A minibinder for a Halohasta universal stress protein

The binder covers a strand at the C-terminal end of its target, along with the helices and loops on either side. The target is a nucleotide-binding universal stress protein of the UspA family, from Halohasta. All structures and effects on binding described here come from computation, not experiment.

Target sequence: MVVLAAISDADTDEQILAEAVKLADAFDDELHVVHVRSYDSLSDTEQDATDKTVKQQTKAIAAAAVEDVDRSVVPVGLIGQPAAEILEYAEEIDTRYLVIGGQKRSPVGKALFGSTTQKVLLGAERPVVTVMG

Starting binder: GAADEIIEILSEYFPDRFSPVDIDSEDFESNLADAKKKGKRPLVVVLLDEPLSEETLERLKNARKKGIQILIIVSKDSDDLVKVLIALEEN

Co-folded model of the target and the binder:
Amino acid sequence: MVVLAAISDADTDEQILAEAVKLADAFDDELHVVHVRSYDSLSDTEQDATDKTVKQQTKAIAAAAVEDVDRSVVPVGLIGQPAAEILEYAEEIDTRYLVIGGQKRSPVGKALFGSTTQKVLLGAERPVVTVMG
Amino acid sequence: GAADEIIEILSEYFPDRFSPVDIDSEDFESNLADAKKKGKRPLVVVLLDEPLSEETLERLKNARKKGIQILIIVSKDSDDLVKVLIALEEN
């Protein structure tokens, strides 16, 4: 089986990766690390590139995030709606645990998760681990 | 407490799809039954602040066997997540 970590190219990625590595090591699973960019987030130059080229650039972001991880990792770059791409990939690879980021809630009960995490929870068939920043 | 606040927020996120249920609640079984009566899917929430008791871990094993969706929330770097999940996968 596979542990799947979804990163967002953000400061919380380090905490997400730390927990995902521990899980993958504990179960002797493969570790896949996915980053998804939406078409709306692409630069003018990237919008002119092929989907294959943009997926490779997105994969490179995931690969850079795991550069210092002392184990094998499969970096994955996808383009599309982030939650939909994460959910589709998670089923494709037979995910044991999906590890994704959350946000610290405010004292006044503001959002616990961003919209991508909310959508992933809504559609996930696999157990979800949220790592709070 | 913090768990009650998280359950309230999750209920607001998913008002029609899920009924969030805290694994450590004294009312866990009644809350689980209430979700079924209302035709909502239970969402078993594990707020991983401390190691789970044997009773709570048994609840989690039963939920997994029933195919109930599980959300685990980790707020700090610790080995508690791995310990819980290793114990959960042992039968």

At the start, binder residues I70, I72 and V74 pair through backbone hydrogen bonds with target V128, T130 and M132. The binder's first helix and the following loop lie across target L112, F113, L121 and L122, while its fourth helix covers target L23, A26, F27 and Y97. Each mutant is built from and compared with the working design, the best so far. Mutated positions are always the binder's.

The first mutant changes E to K at position 5, I to L at position 9 and Y to F at position 13, and is predicted to diminish binding. All three lie in the first helix. Reversing the charge removes a salt bridge to target R105, and L9 shifts from target L112 to K110. F13 stays against target L112 and F113 but lacks the hydroxyl that bonded to their backbone.

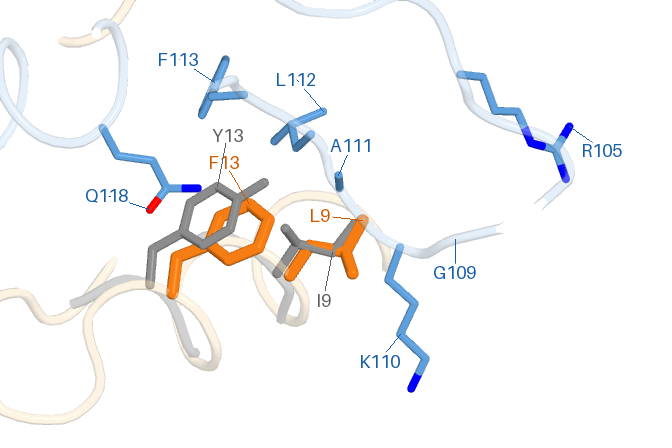
Y to F at position 13 and I to L at position 9 near target K110, L112 and F113, with old side chains gray, new ones orange and target residues blue. Here and below, any dashes link polar atoms that lie close in one sampled model; the text counts only contacts that most of the models share.

With L to F at position 10, F to M at position 14 and I to T at position 72, predicted affinity is much lower. F10 leaves target L112 and F113 for L121 and L122, M14 retains only target L122, and binder Y13 loses its hydrogen bonds. In the pairing strand, the more polar T72 keeps the backbone bonds but gives up target V129.

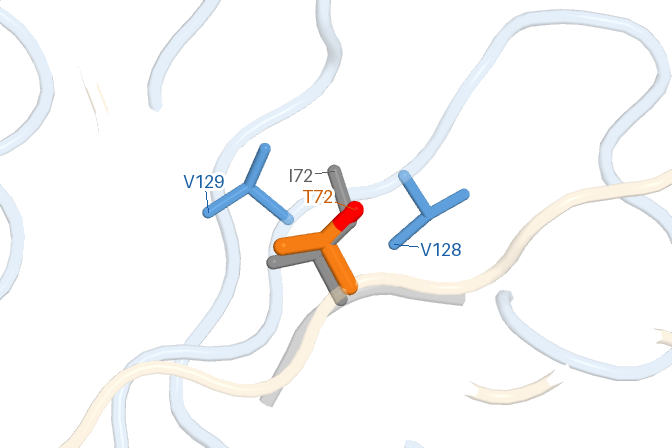
I to T at position 72, beside target V128 and V129.

Changing E to D at position 5 and I to V at positions 6 and 7 is predicted to be tolerated, with no clear gain, so the working design stays. D5 loses the salt bridge to target R105, V6 settles against target L112, and position 7 remains off the interface. That salt bridge appears dispensable.

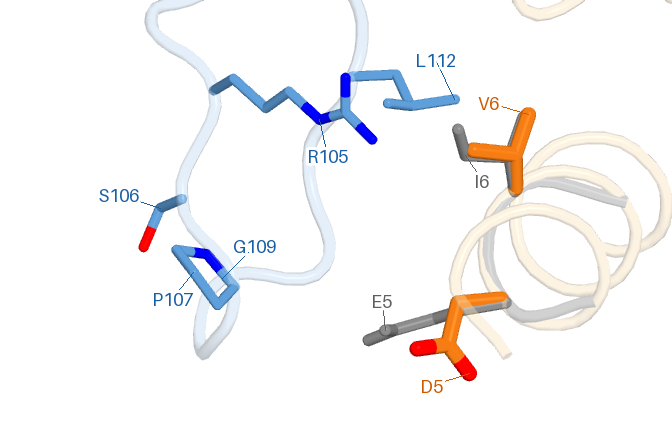
E to D at position 5 and I to V at position 6, near target R105 and L112.

The combination of K to P at position 76, I to Q at position 86 and L to I at position 88 is predicted to boost binding. In the loop after the pairing strand, K76 only grazed target E19, whereas P76 rests against target Q15, V131 and M132. Proline may also stiffen this loop. On the fourth helix, Q86 adds a hydrogen bond to the backbone of target A26 and contact with F27, while position 88 stays peripheral. All three mutations enter the working design.

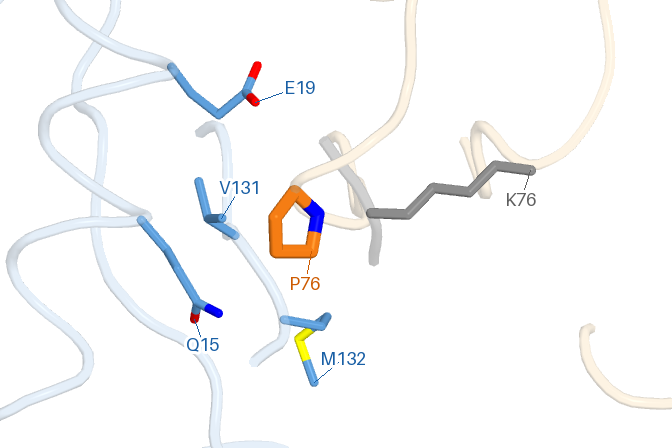
K to P at position 76, among target Q15, E19, V131 and M132.

Mutating Y to L at position 13, F to L at position 14 and D to G at position 77 is predicted to be advantageous. L13 keeps target F113 and Q118 while losing tyrosine's hydrogen bonds, and L14 keeps target L122, now joined by binder P15. D77 had no steady partner, but the G77 backbone bonds to target E19. Removing a negative charge near that glutamate may help, though the three effects cannot be separated. This mutant becomes the working design.

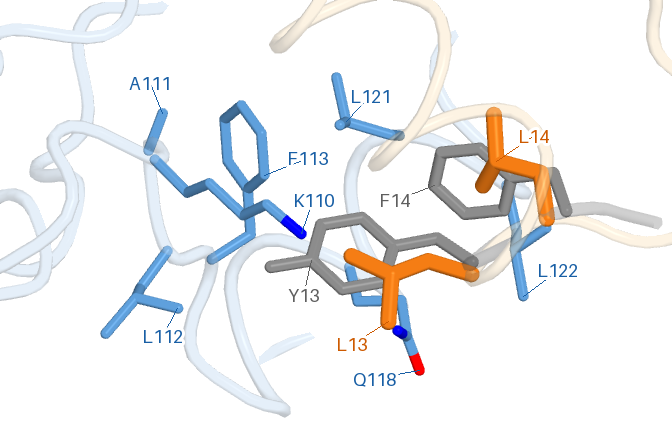
Y to L at position 13 and F to L at position 14, near target F113, Q118 and L122.

A mutant with I to M at position 9, I to L at position 72 and L to K at position 85 is predicted to be severely damaging. M9 trades target K110 for A111, and L72 preserves the strand pairing. K85 abandons target L23 and Y97 and turns toward the A26 backbone, suggesting that a charge fits poorly in the hydrophobic patch leucine occupied.

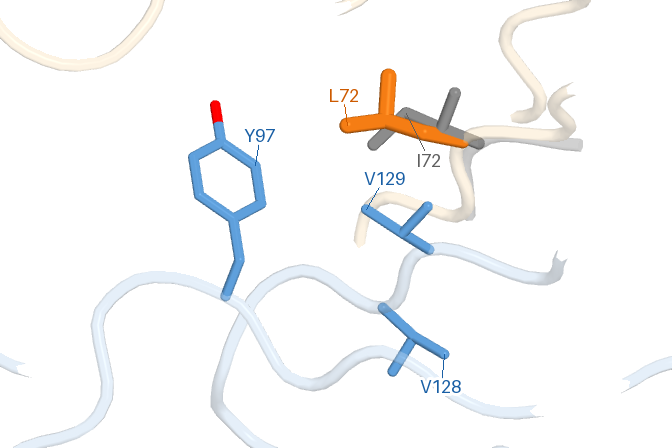
I to L at position 72, beside target Y97, V128 and V129.

Predicted affinity is lower after L to V at position 14, I to M at position 70 and E to N at position 89. V14 still meets target L122, and M70 adds target P127. On the fourth helix, the shorter N89 bonds to target R96 but loses glutamate's contact and hydrogen bond with target Y97, a plausible source of the decline.

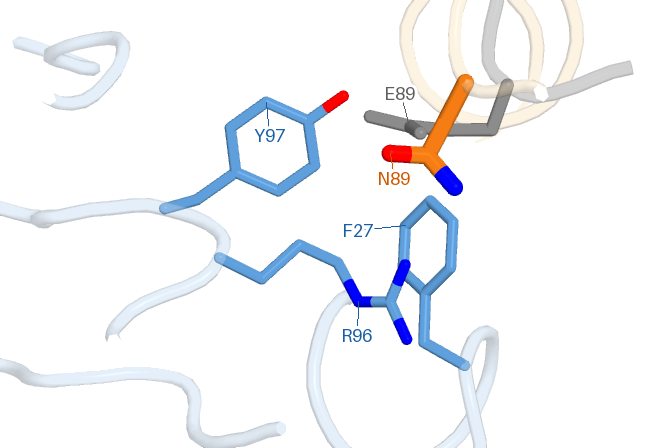
E to N at position 89, near target F27, R96 and Y97.

Together, I to W at position 6, R to H at position 41 and L to I at position 81 are predicted to diminish binding. W6 gains target F113 and M132, H41 loses only glancing contacts, and I81 touches target L23 and V129 as leucine did. These contacts do not explain the result.

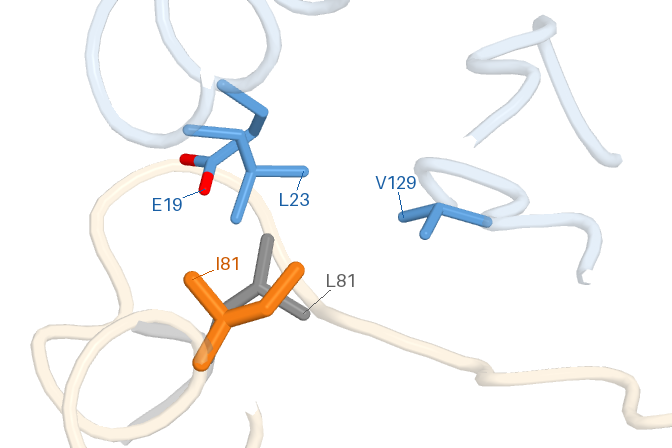
L to I at position 81, beside target E19, L23 and V129.

Changing L to Y at position 13, R to K at position 41 and V to I at position 82 is predicted to be damaging. The restored tyrosine bonds to the backbone of target K110 and L112, and K41 has no steady partner. The larger I82 reaches target L23, while binder S78 and Q86 lose their hydrogen bonds to target K22 and A26. Extra bulk may displace the fourth helix.

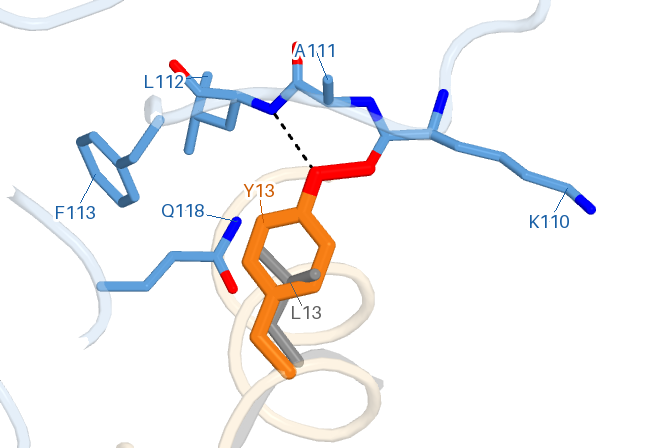
L to Y at position 13, near target K110, L112, F113 and Q118.

With S to D at position 75, P to K at position 76 and V to M at position 82, predicted affinity is far lower. D75 remains marginal, and K76 gives up proline's fit against target Q15, V131 and G133. M82 adds target L23, but binder G77 and S78 lose their bonds to target E19 and K22. The whole loop seems less well seated.

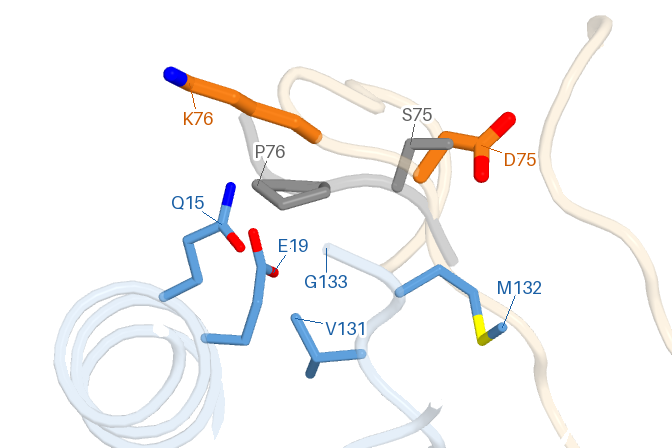
P to K at position 76 and S to D at position 75, near target Q15, V131 and M132.

The mutations L to K at position 71, I to W at position 73 and L to E at position 85 are predicted to diminish binding sharply. Each adds hydrogen bonding: K71 to the backbone of target L121 and A124, W73 to target Q103, and E85 to target Y97. However, E85 loses target L23, and both leucine sites now hold charges. Stripping water from those charges probably costs more than the new bonds return.

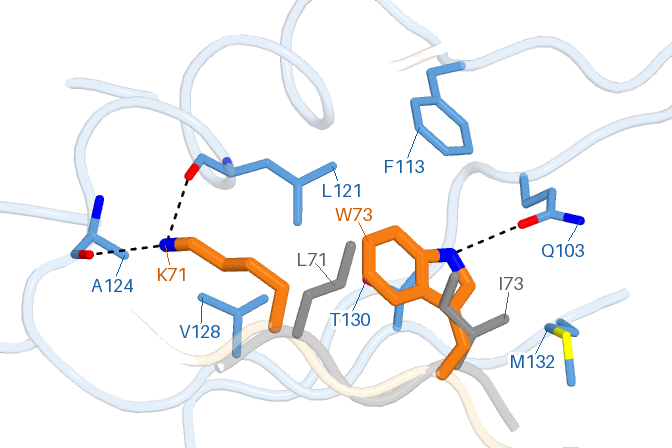
L to K at position 71 and I to W at position 73, among target Q103, F113, L121 and V128.

Combining R to L at position 41, L to D at position 71 and S to R at position 75 is predicted to be highly damaging. Positions 41 and 75 have little contact before or after. D71 bonds to the backbone of target V128 but loses L121, and binder P15 and F18 let go of target L122. Charge at position 71 is again a likely cause.

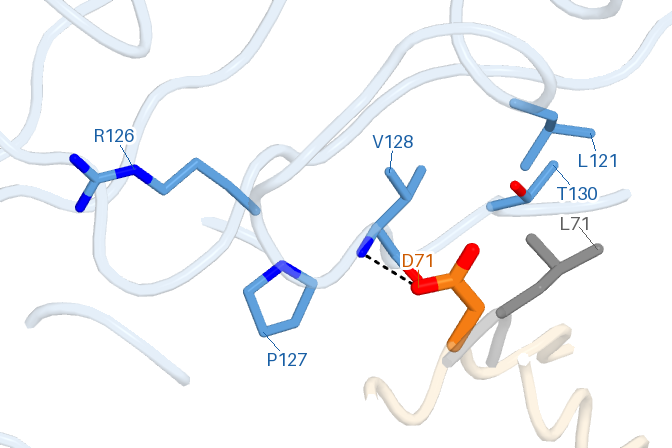
L to D at position 71, near target L121, V128 and T130.

For I to L at position 6, I to V at position 70 and V to I at position 74, predicted affinity is lower. L6 stays off the interface and V70 keeps its backbone pairing. I74 adds target E19 and V129, while binder P76 loses target G133. Crowding at the strand's end is possible, but the contacts give no clear explanation.

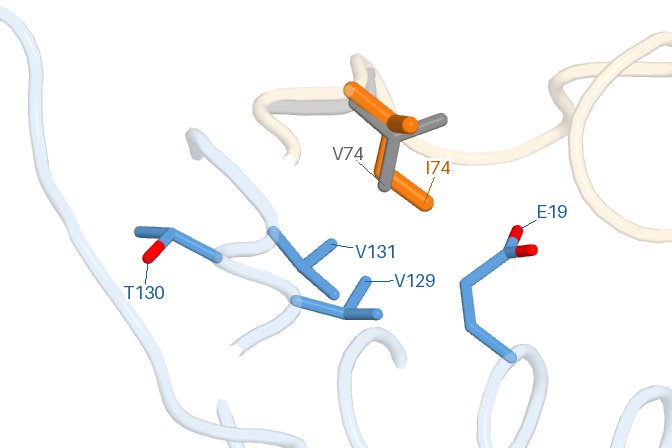
V to I at position 74, beside target E19, V129 and V131.

A mutant carrying R to K at position 64, L to N at position 71 and V to T at position 74 is predicted to diminish binding. K64, in the third helix, loses target P127. N71 exchanges hydrophobic contact with target L121 for a bond to the V128 backbone. T74 keeps valine's contacts, making the other two mutations likelier causes.

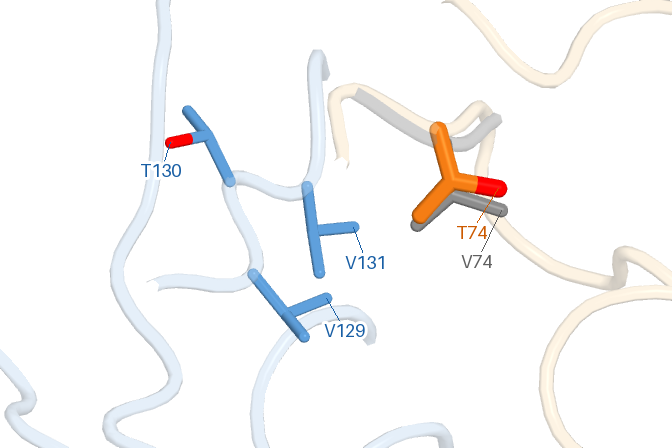
V to T at position 74, beside target V129, T130 and V131.

When V to T at position 74 comes with I to V at position 23 and Q to I at position 86, the set is predicted to be tolerated, without improvement. V23 is off the interface and T74 preserves the pairing. I86 still meets target A26 and F27, but glutamine's hydrogen bond is gone, as is that of binder S78 to target K22. Neither bond seems essential. The working design is unchanged.

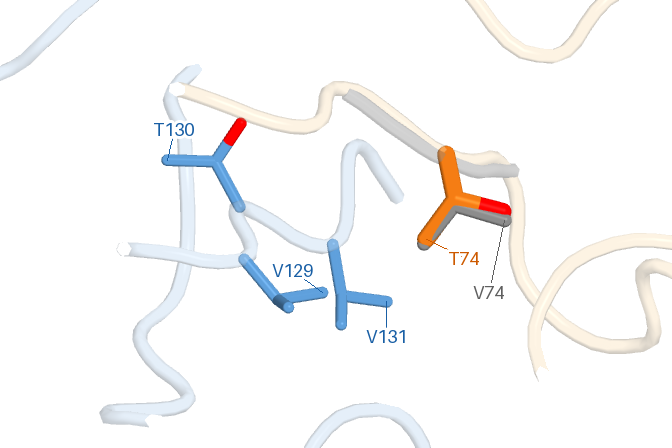
V to T at position 74, with target residues V129 through V131.

Mutating E to D at position 5, L to N at position 71 and D to Y at position 80 is predicted to be damaging. Neither D5 nor Y80 holds a steady contact. N71 keeps target L121 and bonds to T130 but loses V128, again suggesting that a polar bond cannot replace leucine's nonpolar fit.

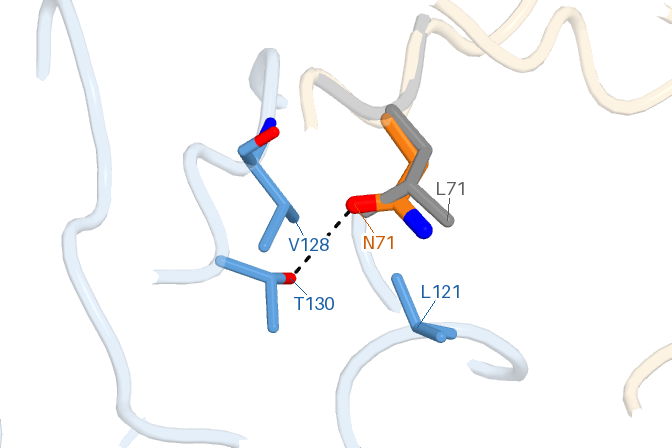
L to N at position 71, among target L121, V128 and T130.

Predicted affinity is lower with E to Q at position 5, L to M at position 10 and L to G at position 14. Q5 loses only faint contacts, and M10 adds target L121. Without a side chain, G14 scarcely reaches target L122, and binder P15 loses it too. Uncovering that leucine or loosening the binder's loop may be responsible.

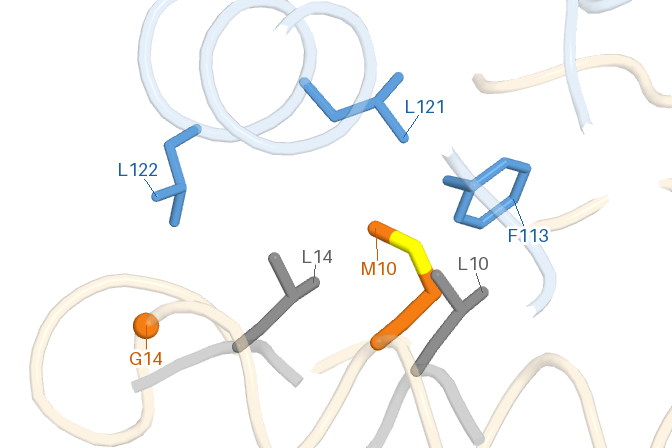
L to M at position 10 and L to G at position 14, near target F113, L121 and L122.

The set I to V at position 9, L to I at position 14 and V to I at position 82 is predicted to diminish binding greatly. V9 adds target L112 and I14 retains target L122. I82 again reaches target L23 as binder S78 and Q86 lose their hydrogen bonds. This fits a displaced helix, though it does not explain the size of the drop.

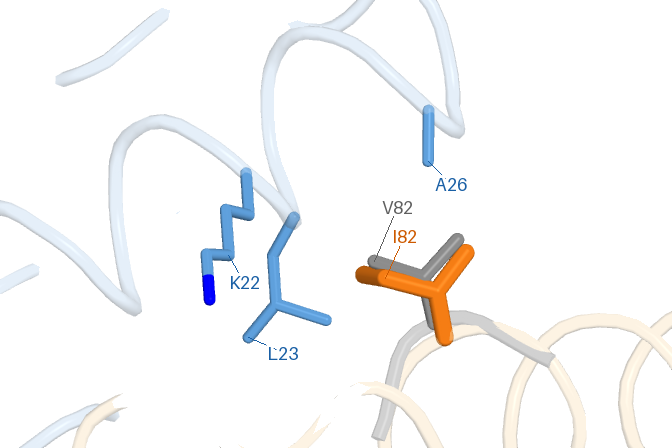
V to I at position 82, beside target K22, L23 and A26.

Changing E to W at position 5, L to M at position 14 and R to Q at position 64 is predicted to be damaging. W5 spreads across target R105, G109 and L112, and M14 keeps target L122, but Q64 loses target P127. The added aromatic contact apparently fails to offset changes elsewhere.

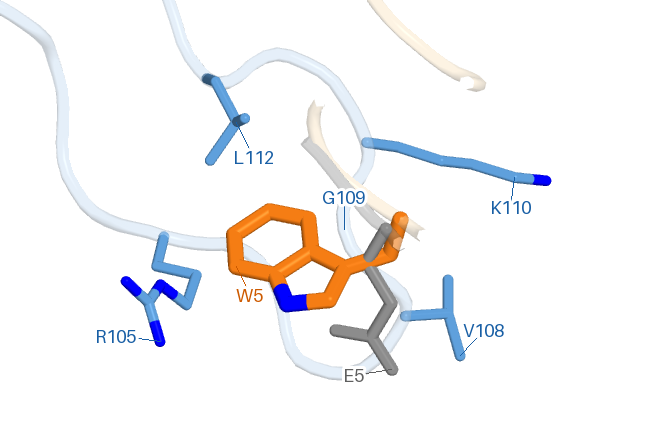
E to W at position 5, near target R105, G109 and L112.

The best design overall is the fifth mutant, which differs from the start by L13, L14, P76, G77, Q86 and I88. Its predicted affinity is much higher than the starting binder's, and its interface is modelled with confidence.

Final binder: GAADEIIEILSELLPDRFSPVDIDSEDFESNLADAKKKGKRPLVVVLLDEPLSEETLERLKNARKKGIQILIIVSPGSDDLVKVLQAIEEN

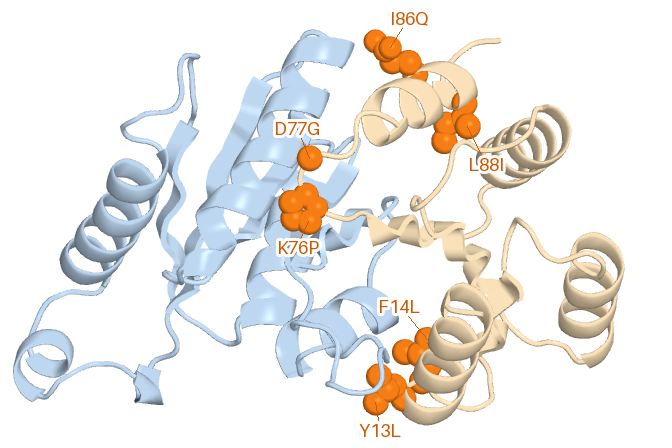
The final complex, with the target pale blue, the binder pale orange and side chains that differ from the start as orange spheres.

The predictions favor a binder whose strand at positions 70 to 74 pairs with target V128, T130 and M132 and carries nonpolar side chains: leucine at 71 against target L121 and V128, and isoleucine at 72 against target V129. Position 74 suits valine or the similarly sized threonine. After the strand, they favor P76 against the target's C terminus and G77 beside target E19.

On the fourth helix, the preferred pattern is leucine at 81 and 85 over target L23 and its hydrophobic neighbors, a compact valine at 82, and glutamate at 89 reaching target Y97. Position 86 accepts glutamine or isoleucine. Elsewhere, leucines at 10, 13 and 14 cover target F113, Q118 and L122, and R64 lies against target P127.

Because mutations come in groups, these preferences are inferences. The predictions argue most consistently against charged or polar residues at 71, charges at 85, extra bulk at 82 and replacing L14 with other aliphatic residues or glycine. They favor keeping the hydrophobic surfaces closely fitted over adding hydrogen bonds or large aromatic groups.